# Fitting a minibinder to an ASCH domain protein

The target is an ASCH domain protein from Microbulbifer, and the sequence shown may be just one domain of it. Its binding site combines short stretches of strand with neighbouring loops and the end of the chain.

Target sequence: MLIQYTPTRLLVGDGSDYQIESKLKRYDCNDRPEGKEHKSLSGKTEYTIYRLEEEYSCQTVPLSLTHTELARWREFKRSCAFGEFFTFDAYGTADTPDFPQAVQLKYKSFKEKREKDGRFIFSFTVVQVIA

The starting minibinder, 81 residues long: SNFTVIILAPPDLDNPNPMALKFTNEKGKTALVVVNLKQDGERAVLVAAKKRFSEEDVAEIKRIAQEIFDEHYAEVMRLRQ

The predicted pose of the binder on its target:
Amino acid sequence: MLIQYTPTRLLVGDGSDYQIESKLKRYDCNDRPEGKEHKSLSGKTEYTIYRLEEEYSCQTVPLSLTHTELARWREFKRSCAFGEFFTFDAYGTADTPDFPQAVQLKYKSFKEKREKDGRFIFSFTVVQVIA
Amino acid sequence: SNFTVIILAPPDLDNPNPMALKFTNEKGKTALVVVNLKQDGERAVLVAAKKRFSEEDVAEIKRIAQEIFDEHYAEVMRLRQ
Repeated sequence: MLIQYTPTRLLVGDGSDYQIESKLKRYDCNDRPEGKEHKSLSGKTEYTIYRLEEEYSCQTVPLSLTHTELARWREFKRSCAFGEFFTFDAYGTADTPDFPQAVQLKYKSFKEKREKDGRFIFSFTVVQVIA
Repeated sequence: SNFTVIILAPPDLDNPNPMALKFTNEKGKTALVVVNLKQDGERAVLVAAKKRFSEEDVAEIKRIAQEIFDEHYAEVMRLRQ
């Protein structure tokens, strides 16, 4: 799984790509997109998509995170908590993209759980962005 | 400019701040793009899989995406009055 996001609140003040690569334990999805397309002759082509979009329930495997990696997850949460769009590739990696999708976090769905052994589990629901 | 652009999610009255787009070049390569309007008014443009494109093409994709966002955002803000 690869997340790429726009940092609206920096917690990791480095120049790295704002991305999280992680393994999912659970991923449930619905893929029912519908829409319309519009094209212009100037090479500016526009498509408008109209539809209901389904939720995707996600849970990570237990993660052994460095301080920086944990801060990255918290930065992602704070950057996307209010419906900001990000890209989500459930089976892709930075080196091997699969199927990146434009998504947003479902409001209040992001949960950080610390296990007794010090590992972290993140649970969140994404909504596929389609107009 | 030789991109075909799909608007996956335009700004609207209920969600005026973000936009999602898909760019396709003449060779059929695609880039997924998201635009977020930050609280300070800055447009943050993210190009997924940007390594498939030259830095010059990524810059052009970002410029076009911001232009498209600004046109749609201006119309939404006009309708909100």

The binder meets this site mainly through four strands. Its Ala9, Pro18, Ala20 and Val34 gather around the target's Phe85, while its Leu32 and Leu46 cover nearby strands. Hydrogen bonds and a salt bridge add polar contacts.

All structures and outcomes here are computed rather than measured. Each variant is compared with the incumbent, the best design up to that point.

## The salt bridge and the binder's strands

What happens to binding when the binder carries K50H? Binding is predicted to deteriorate sharply. Lys50 sits in a binder loop and forms a salt bridge with the target's Asp17. Histidine is shorter and mostly uncharged at neutral pH, so it probably lacks both the reach and the charge for that pairing. The variant has no reliable docked position, leaving its new contacts unknown.

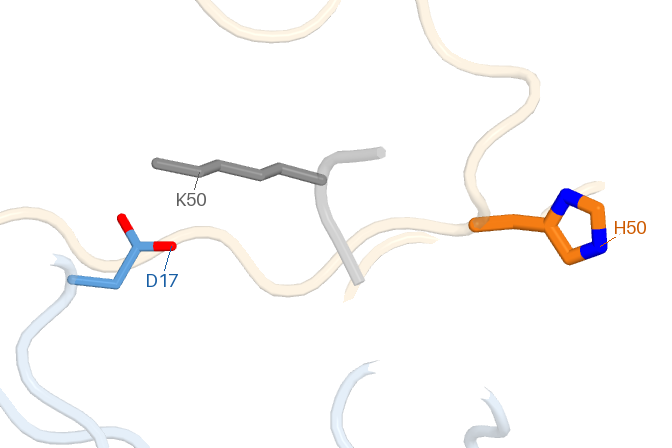
K50H beside the target's Asp17, with the variant laid onto the earlier pose, the old side chain in gray, the new one in orange and the target in blue. The close-ups each come from a single predicted structure, whose polar contacts are dashed; the description keeps to bonds found in a majority of the models.

Does I6A reduce the binder's affinity for the target? No, predicted affinity stays about where it is. Neither isoleucine nor alanine at this position in the binder's first strand keeps a lasting contact with the target, which may be why trimming the side chain matters so little. The starting design remains the incumbent.

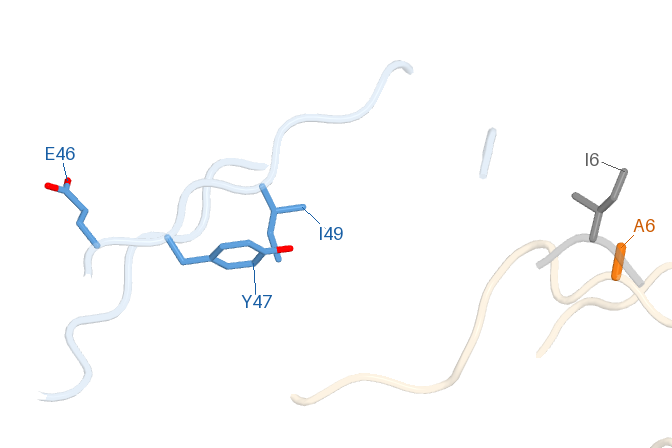
I6A, shown with the target's Glu46, Tyr47 and Ile49.

What consequence does V34T have for binding? Modelled binding becomes much weaker. Val34, in the binder's third strand, rests against the target's Phe85. Threonine has nearly the same shape but replaces a methyl group with a hydroxyl, and the complex can no longer be placed with confidence. A likely reason is the cost of burying a polar group beside an aromatic ring without a good hydrogen-bond partner.

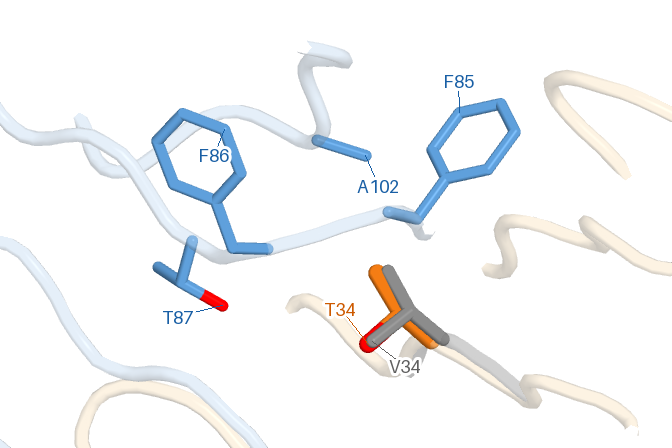
V34T among the target's Phe85, Phe86, Thr87 and Ala102.

Is V5E predicted to improve on the incumbent? No, it is a step backward. The binder's Val5, in the first strand, has no consistent contact with the target, and the glutamate variant's placement is uncertain, so contacts do not explain the loss. Swapping a strand-friendly hydrophobic residue for a charged one may unsettle the binder's own fold.

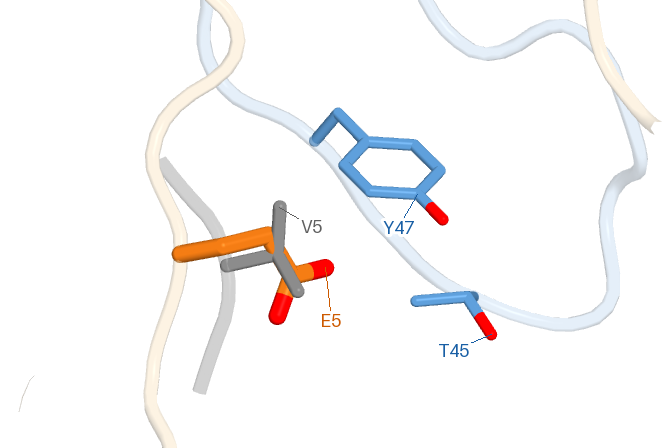
V5E, shown with the target's Thr45 and Tyr47.

How is M19W expected to affect target engagement? Engagement is predicted to weaken. Met19, in the binder's second strand, only grazes the target's Phe85. With tryptophan there, no dependable arrangement of the complex emerges. A large, rigid ring system may be harder to accommodate than flexible methionine.

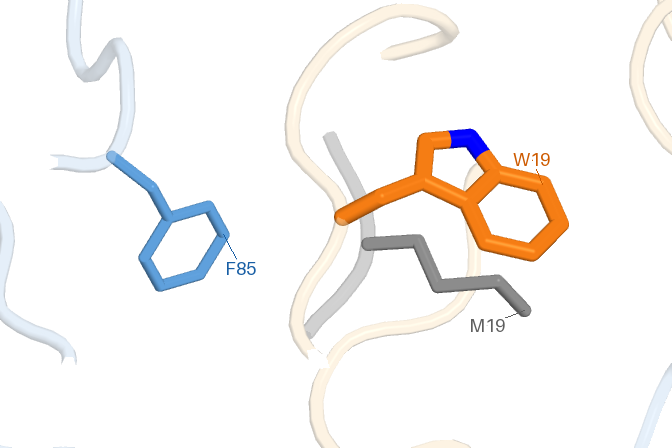
M19W beside the target's Phe85.

## The loop leading into the second strand

What happens to binding when the binder carries D12S? Binding is predicted to improve greatly. Position 12 lies in a binder loop, where neither aspartate nor serine holds a contact with the target. Nearby, however, the binder's Asn15 gains a hydrogen bond to the backbone of the target's Gly83. Losing the charge may let the loop settle differently, an indirect effect that the contacts cannot confirm. D12S is carried forward.

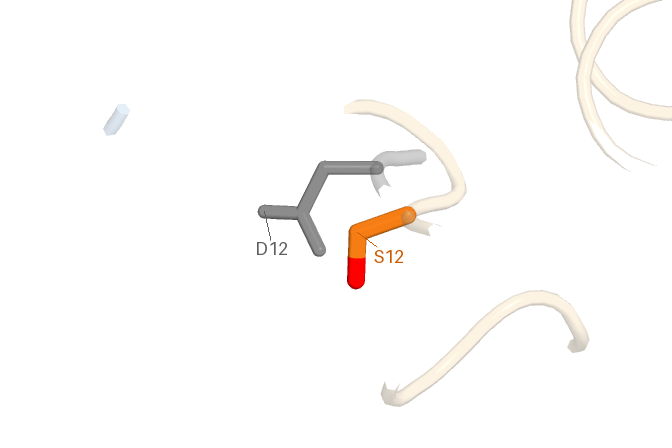
D12S, with no target residue close enough to be drawn.

Does P18A reduce the binder's affinity? No, it raises the predicted affinity. Both proline and alanine at this second-strand position lie against the target's Phe85, and a salt bridge between the binder's Lys51 and the target's Asp95 is lost, so the contacts offer no obvious reason. Alanine may suit the strand better, since it restores a backbone NH while staying small. The incumbent now carries D12S+P18A.

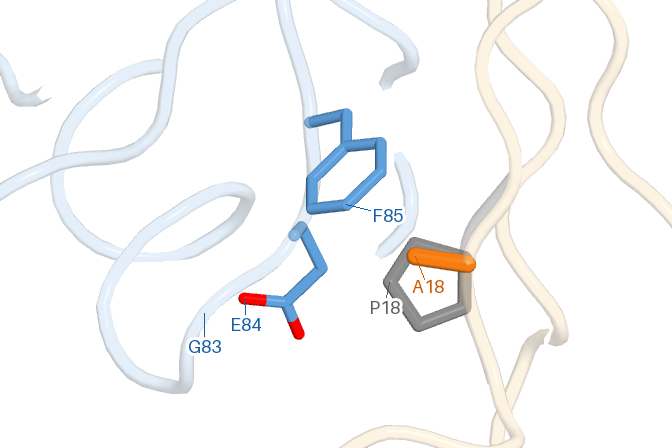
P18A next to the target's Gly83, Glu84 and Phe85.

## Around the target's Thr6 and Phe85

What consequence does N36Q have for binding? Computed binding becomes far weaker. In the incumbent, the third strand's Asn36 hydrogen-bonds to the target's Thr6 and to the backbone of its Phe85, while leaning on its Glu84. Glutamine keeps the backbone bond and the Glu84 contact, but merely touches Thr6. The binder's Lys38 also moves from the target's Thr8 to Thr6.

New contacts from the binder's Ala48 and Lys51 to the target's Pro100 and Asp95, respectively, do not compensate. Glutamine offers the same amide as asparagine, but its extra methylene seems to spoil the geometry.

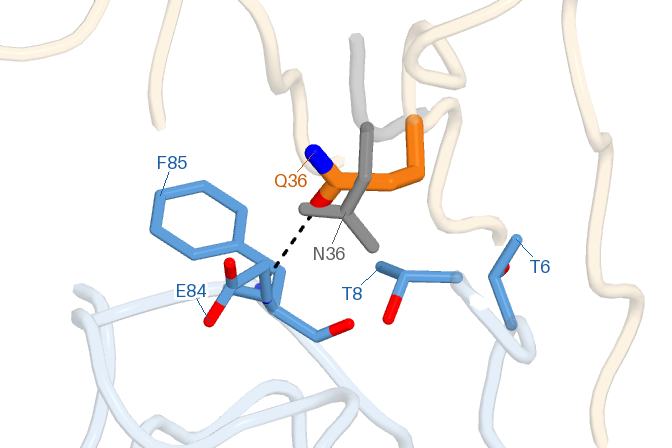
N36Q among the target's Thr6, Thr8, Glu84 and Phe85.

Is L46T predicted to improve on the incumbent? No, it is a large step backward. Leu46, in the binder's fourth strand, covers the target's Gln4 and Tyr5. Threonine keeps Gln4, loses Tyr5 and adds a hydrogen bond to the target's Thr6. The binder's Asn36 and Lys38 also settle against Thr6, and its Val34 reaches the target's Thr87. Leucine's broader nonpolar surface appears to be worth more than all these additions.

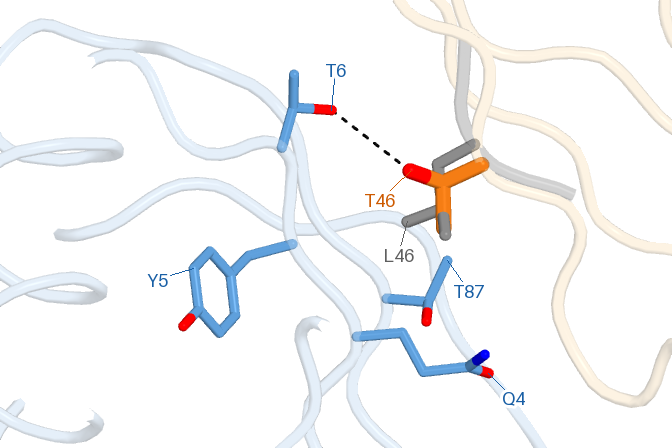
L46T with the target's Gln4, Tyr5, Thr6 and Thr87.

What should N36Y do to target engagement? Much weaker engagement is predicted. The binder gives up the compact amide that links the target's Thr6 to the Phe85 backbone, and no trustworthy docking remains. Tyrosine can form hydrogen bonds too, but its hydroxyl sits at the far end of a bulky ring, probably well beyond the partners that asparagine serves.

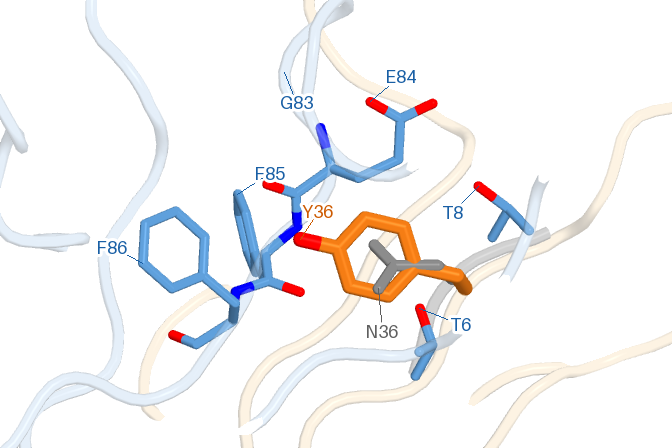
N36Y laid onto the earlier pose, with target residues including Thr6, Glu84 and Phe85.

What happens to binding when the binder carries A18L? Binding is expected to deteriorate markedly. Leucine still meets the target's Phe85 from the second strand, but the binder's Asn36 loses its contact with the target's Glu84. With alanine ranking above both proline and leucine, this spot seems to favor a small side chain on an ordinary backbone. Extra bulk may nudge the neighbouring contacts apart.

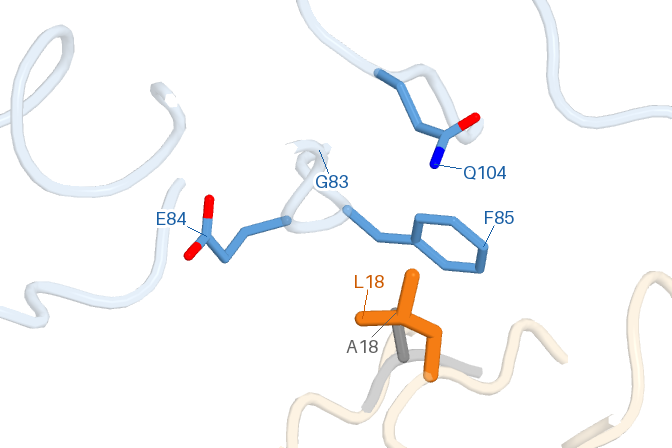
A18L with the target's Gly83, Glu84, Phe85 and Gln104.

Does N36I reduce the binder's affinity? Yes, predicted affinity falls steeply. Isoleucine's side chain cannot form hydrogen bonds, and it only brushes the target's Thr6 and Phe85. The binder's Lys38, Ala48 and Lys51 rearrange as they do with N36Q, and its Leu46 loses the target's Gln4. Taken with glutamine and tyrosine, this suggests that position 36 needs both the polarity and the short reach of asparagine.

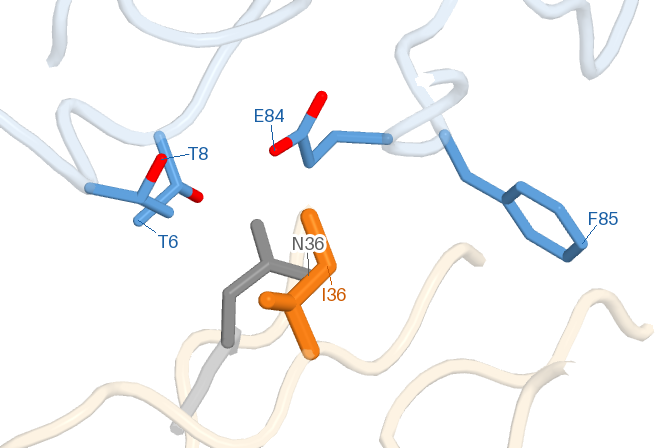
N36I among the target's Thr6, Thr8, Glu84 and Phe85.

## The target's tail and the flanks of the site

What consequence does L32F have for binding? Modelled binding becomes much weaker. Leu32, in the binder's third strand, nestles among the target's Thr87, Pro100, Gln101 and Ala102. Phenylalanine retains only Gln101 and Ala102. Although the binder's Val34 picks up the target's Phe86 and Ala102, its Lys38 leaves the target's Thr8, and its Leu8 loses a backbone hydrogen bond to the target's terminal Ala131. The flat ring probably seats the binder differently from branched leucine.

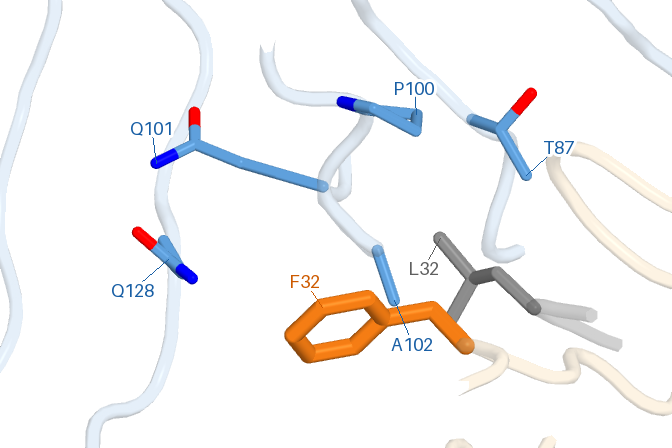
L32F with the target's Thr87, Pro100, Gln101, Ala102 and Gln128.

Is L8W predicted to improve on the incumbent? No, it falls far behind. Leu8, in the binder's first strand, pairs backbone to backbone with the target's Ala131. Tryptophan rests against Ala131 without that hydrogen bond, and the binder shifts on the target. Even a bond between backbones can depend on the side chain, here perhaps because the large indole prevents a close approach.

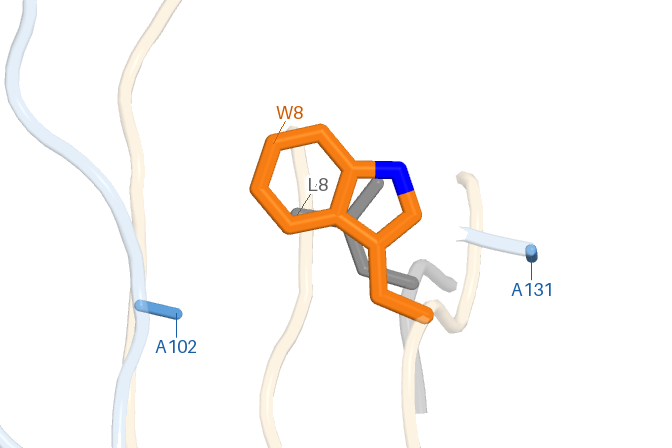
L8W beside the target's Ala102 and Ala131.

How is N15I expected to affect target engagement? Engagement is predicted to weaken greatly. In the incumbent, the binder's loop residue Asn15 makes only glancing contact with the target's Gly83, Phe85 and Gln104. Isoleucine settles against Gly83, but the binder's Leu8 loses its bond to the target's Ala131, and its Leu32 loses the target's Thr87. A closer hydrophobic contact in this loop may come at the expense of alignment elsewhere.

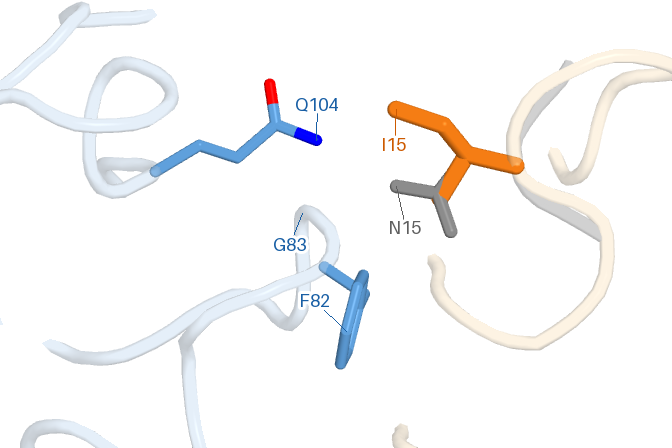
N15I with the target's Phe82, Gly83 and Gln104, the old binder laid onto the new pose.

What happens to binding when the binder carries L32Y? Binding is predicted to deteriorate. Like phenylalanine, tyrosine keeps the target's Gln101 and Ala102 but gives up Thr87 and Pro100. Again the binder's Val34 gains the target's Phe86 and Ala102 while its Leu8 loses the backbone bond, and this time its Lys38 trades the target's Thr8 for Thr6. Both rings seem a poorer fit than leucine, though the contacts do not clearly explain why tyrosine costs less.

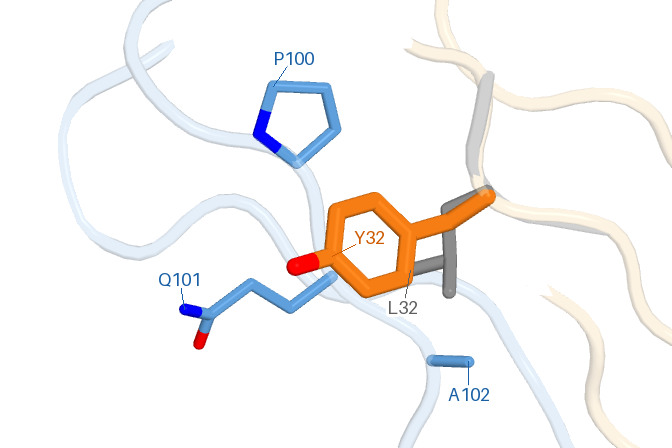
L32Y with the target's Pro100, Gln101 and Ala102, the old binder laid onto the new pose.

Does A44E reduce the binder's affinity? Yes, computed affinity drops a long way. Ala44, in the binder's fourth strand, sits against the target's Thr6, and so does glutamate, leaving the result unexplained by contacts alone. One possibility is that the carboxylate is partly shielded from water without a positive partner to offset the cost.

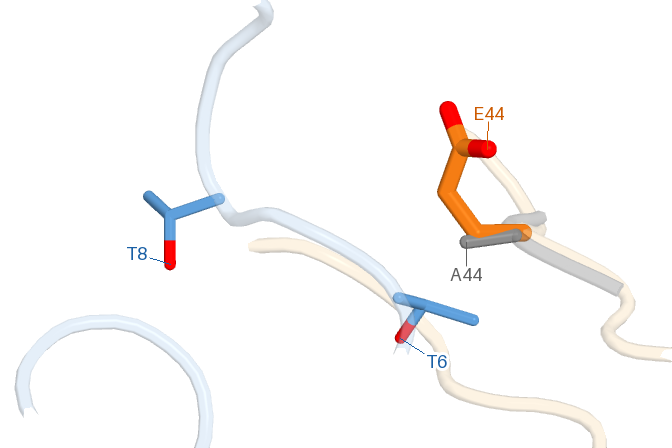
A44E beside the target's Thr6 and Thr8.

What consequence does N15F have for binding? Predicted binding becomes far weaker. Phenylalanine replaces asparagine's light contacts with a firmer one against the target's Gly83, and the backbone bond between the binder's Leu8 and the target's Ala131 disappears. The resemblance to N15I suggests that this loop position suits a small polar residue better than a hydrophobic one, whether branched or aromatic.

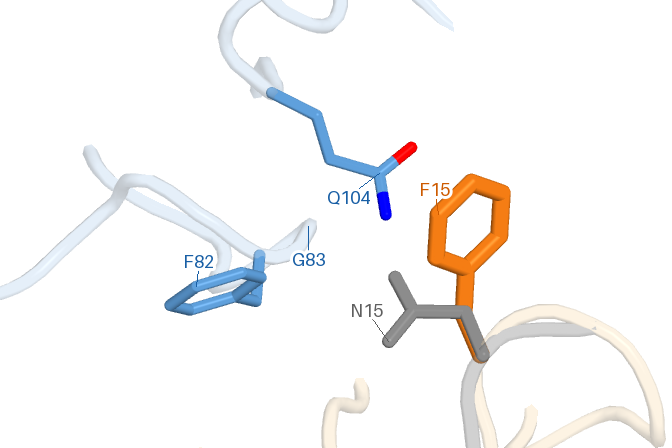
N15F with the target's Phe82, Gly83 and Gln104, the old binder laid onto the new pose.

## The interface as a whole

The best design of the series carries D12S+P18A. It ranks far above the start, and its interface is predicted with confidence.

Final sequence: SNFTVIILAPPSLDNPNAMALKFTNEKGKTALVVVNLKQDGERAVLVAAKKRFSEEDVAEIKRIAQEIFDEHYAEVMRLRQ

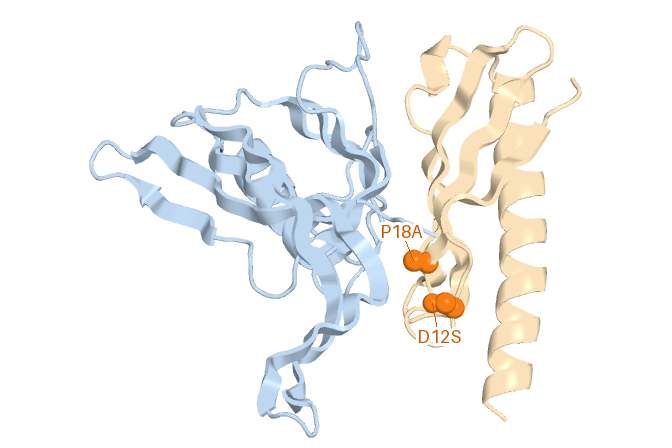
The whole final complex, with the target in pale blue, the binder in pale orange and the side chains changed by D12S+P18A as orange spheres.

The predictions favor a binder that surrounds the target's Phe85 with compact nonpolar side chains, here Ala9, Ala18, Ala20 and Val34. They prefer leucine at binder position 32, against the target's Thr87 and Pro100 to Ala102, and at position 46, against its Gln4 and Tyr5. At binder position 44, alanine suits the target's Thr6 better than glutamate does.

The favored polar contacts are just as specific. The binder's Asn36 links the target's Thr6 and Phe85 backbone, its Lys50 pairs with the target's Asp17, and its Leu8 backbone holds the target's Ala131. In the binder loop after the first strand, the small, neutral, polar Ser12 and Asn15 fare best.

On the binder, the predictions argue against extra bulk at positions 8, 18, 19 and 32, hydrophobic replacements at 15 and 36, threonine at 34 and 46, and negative charge at 5, 12 and 44. Above all, they favor side chains that fit while leaving the rest of the interface in place, since a new contact often comes with the loss of an existing one.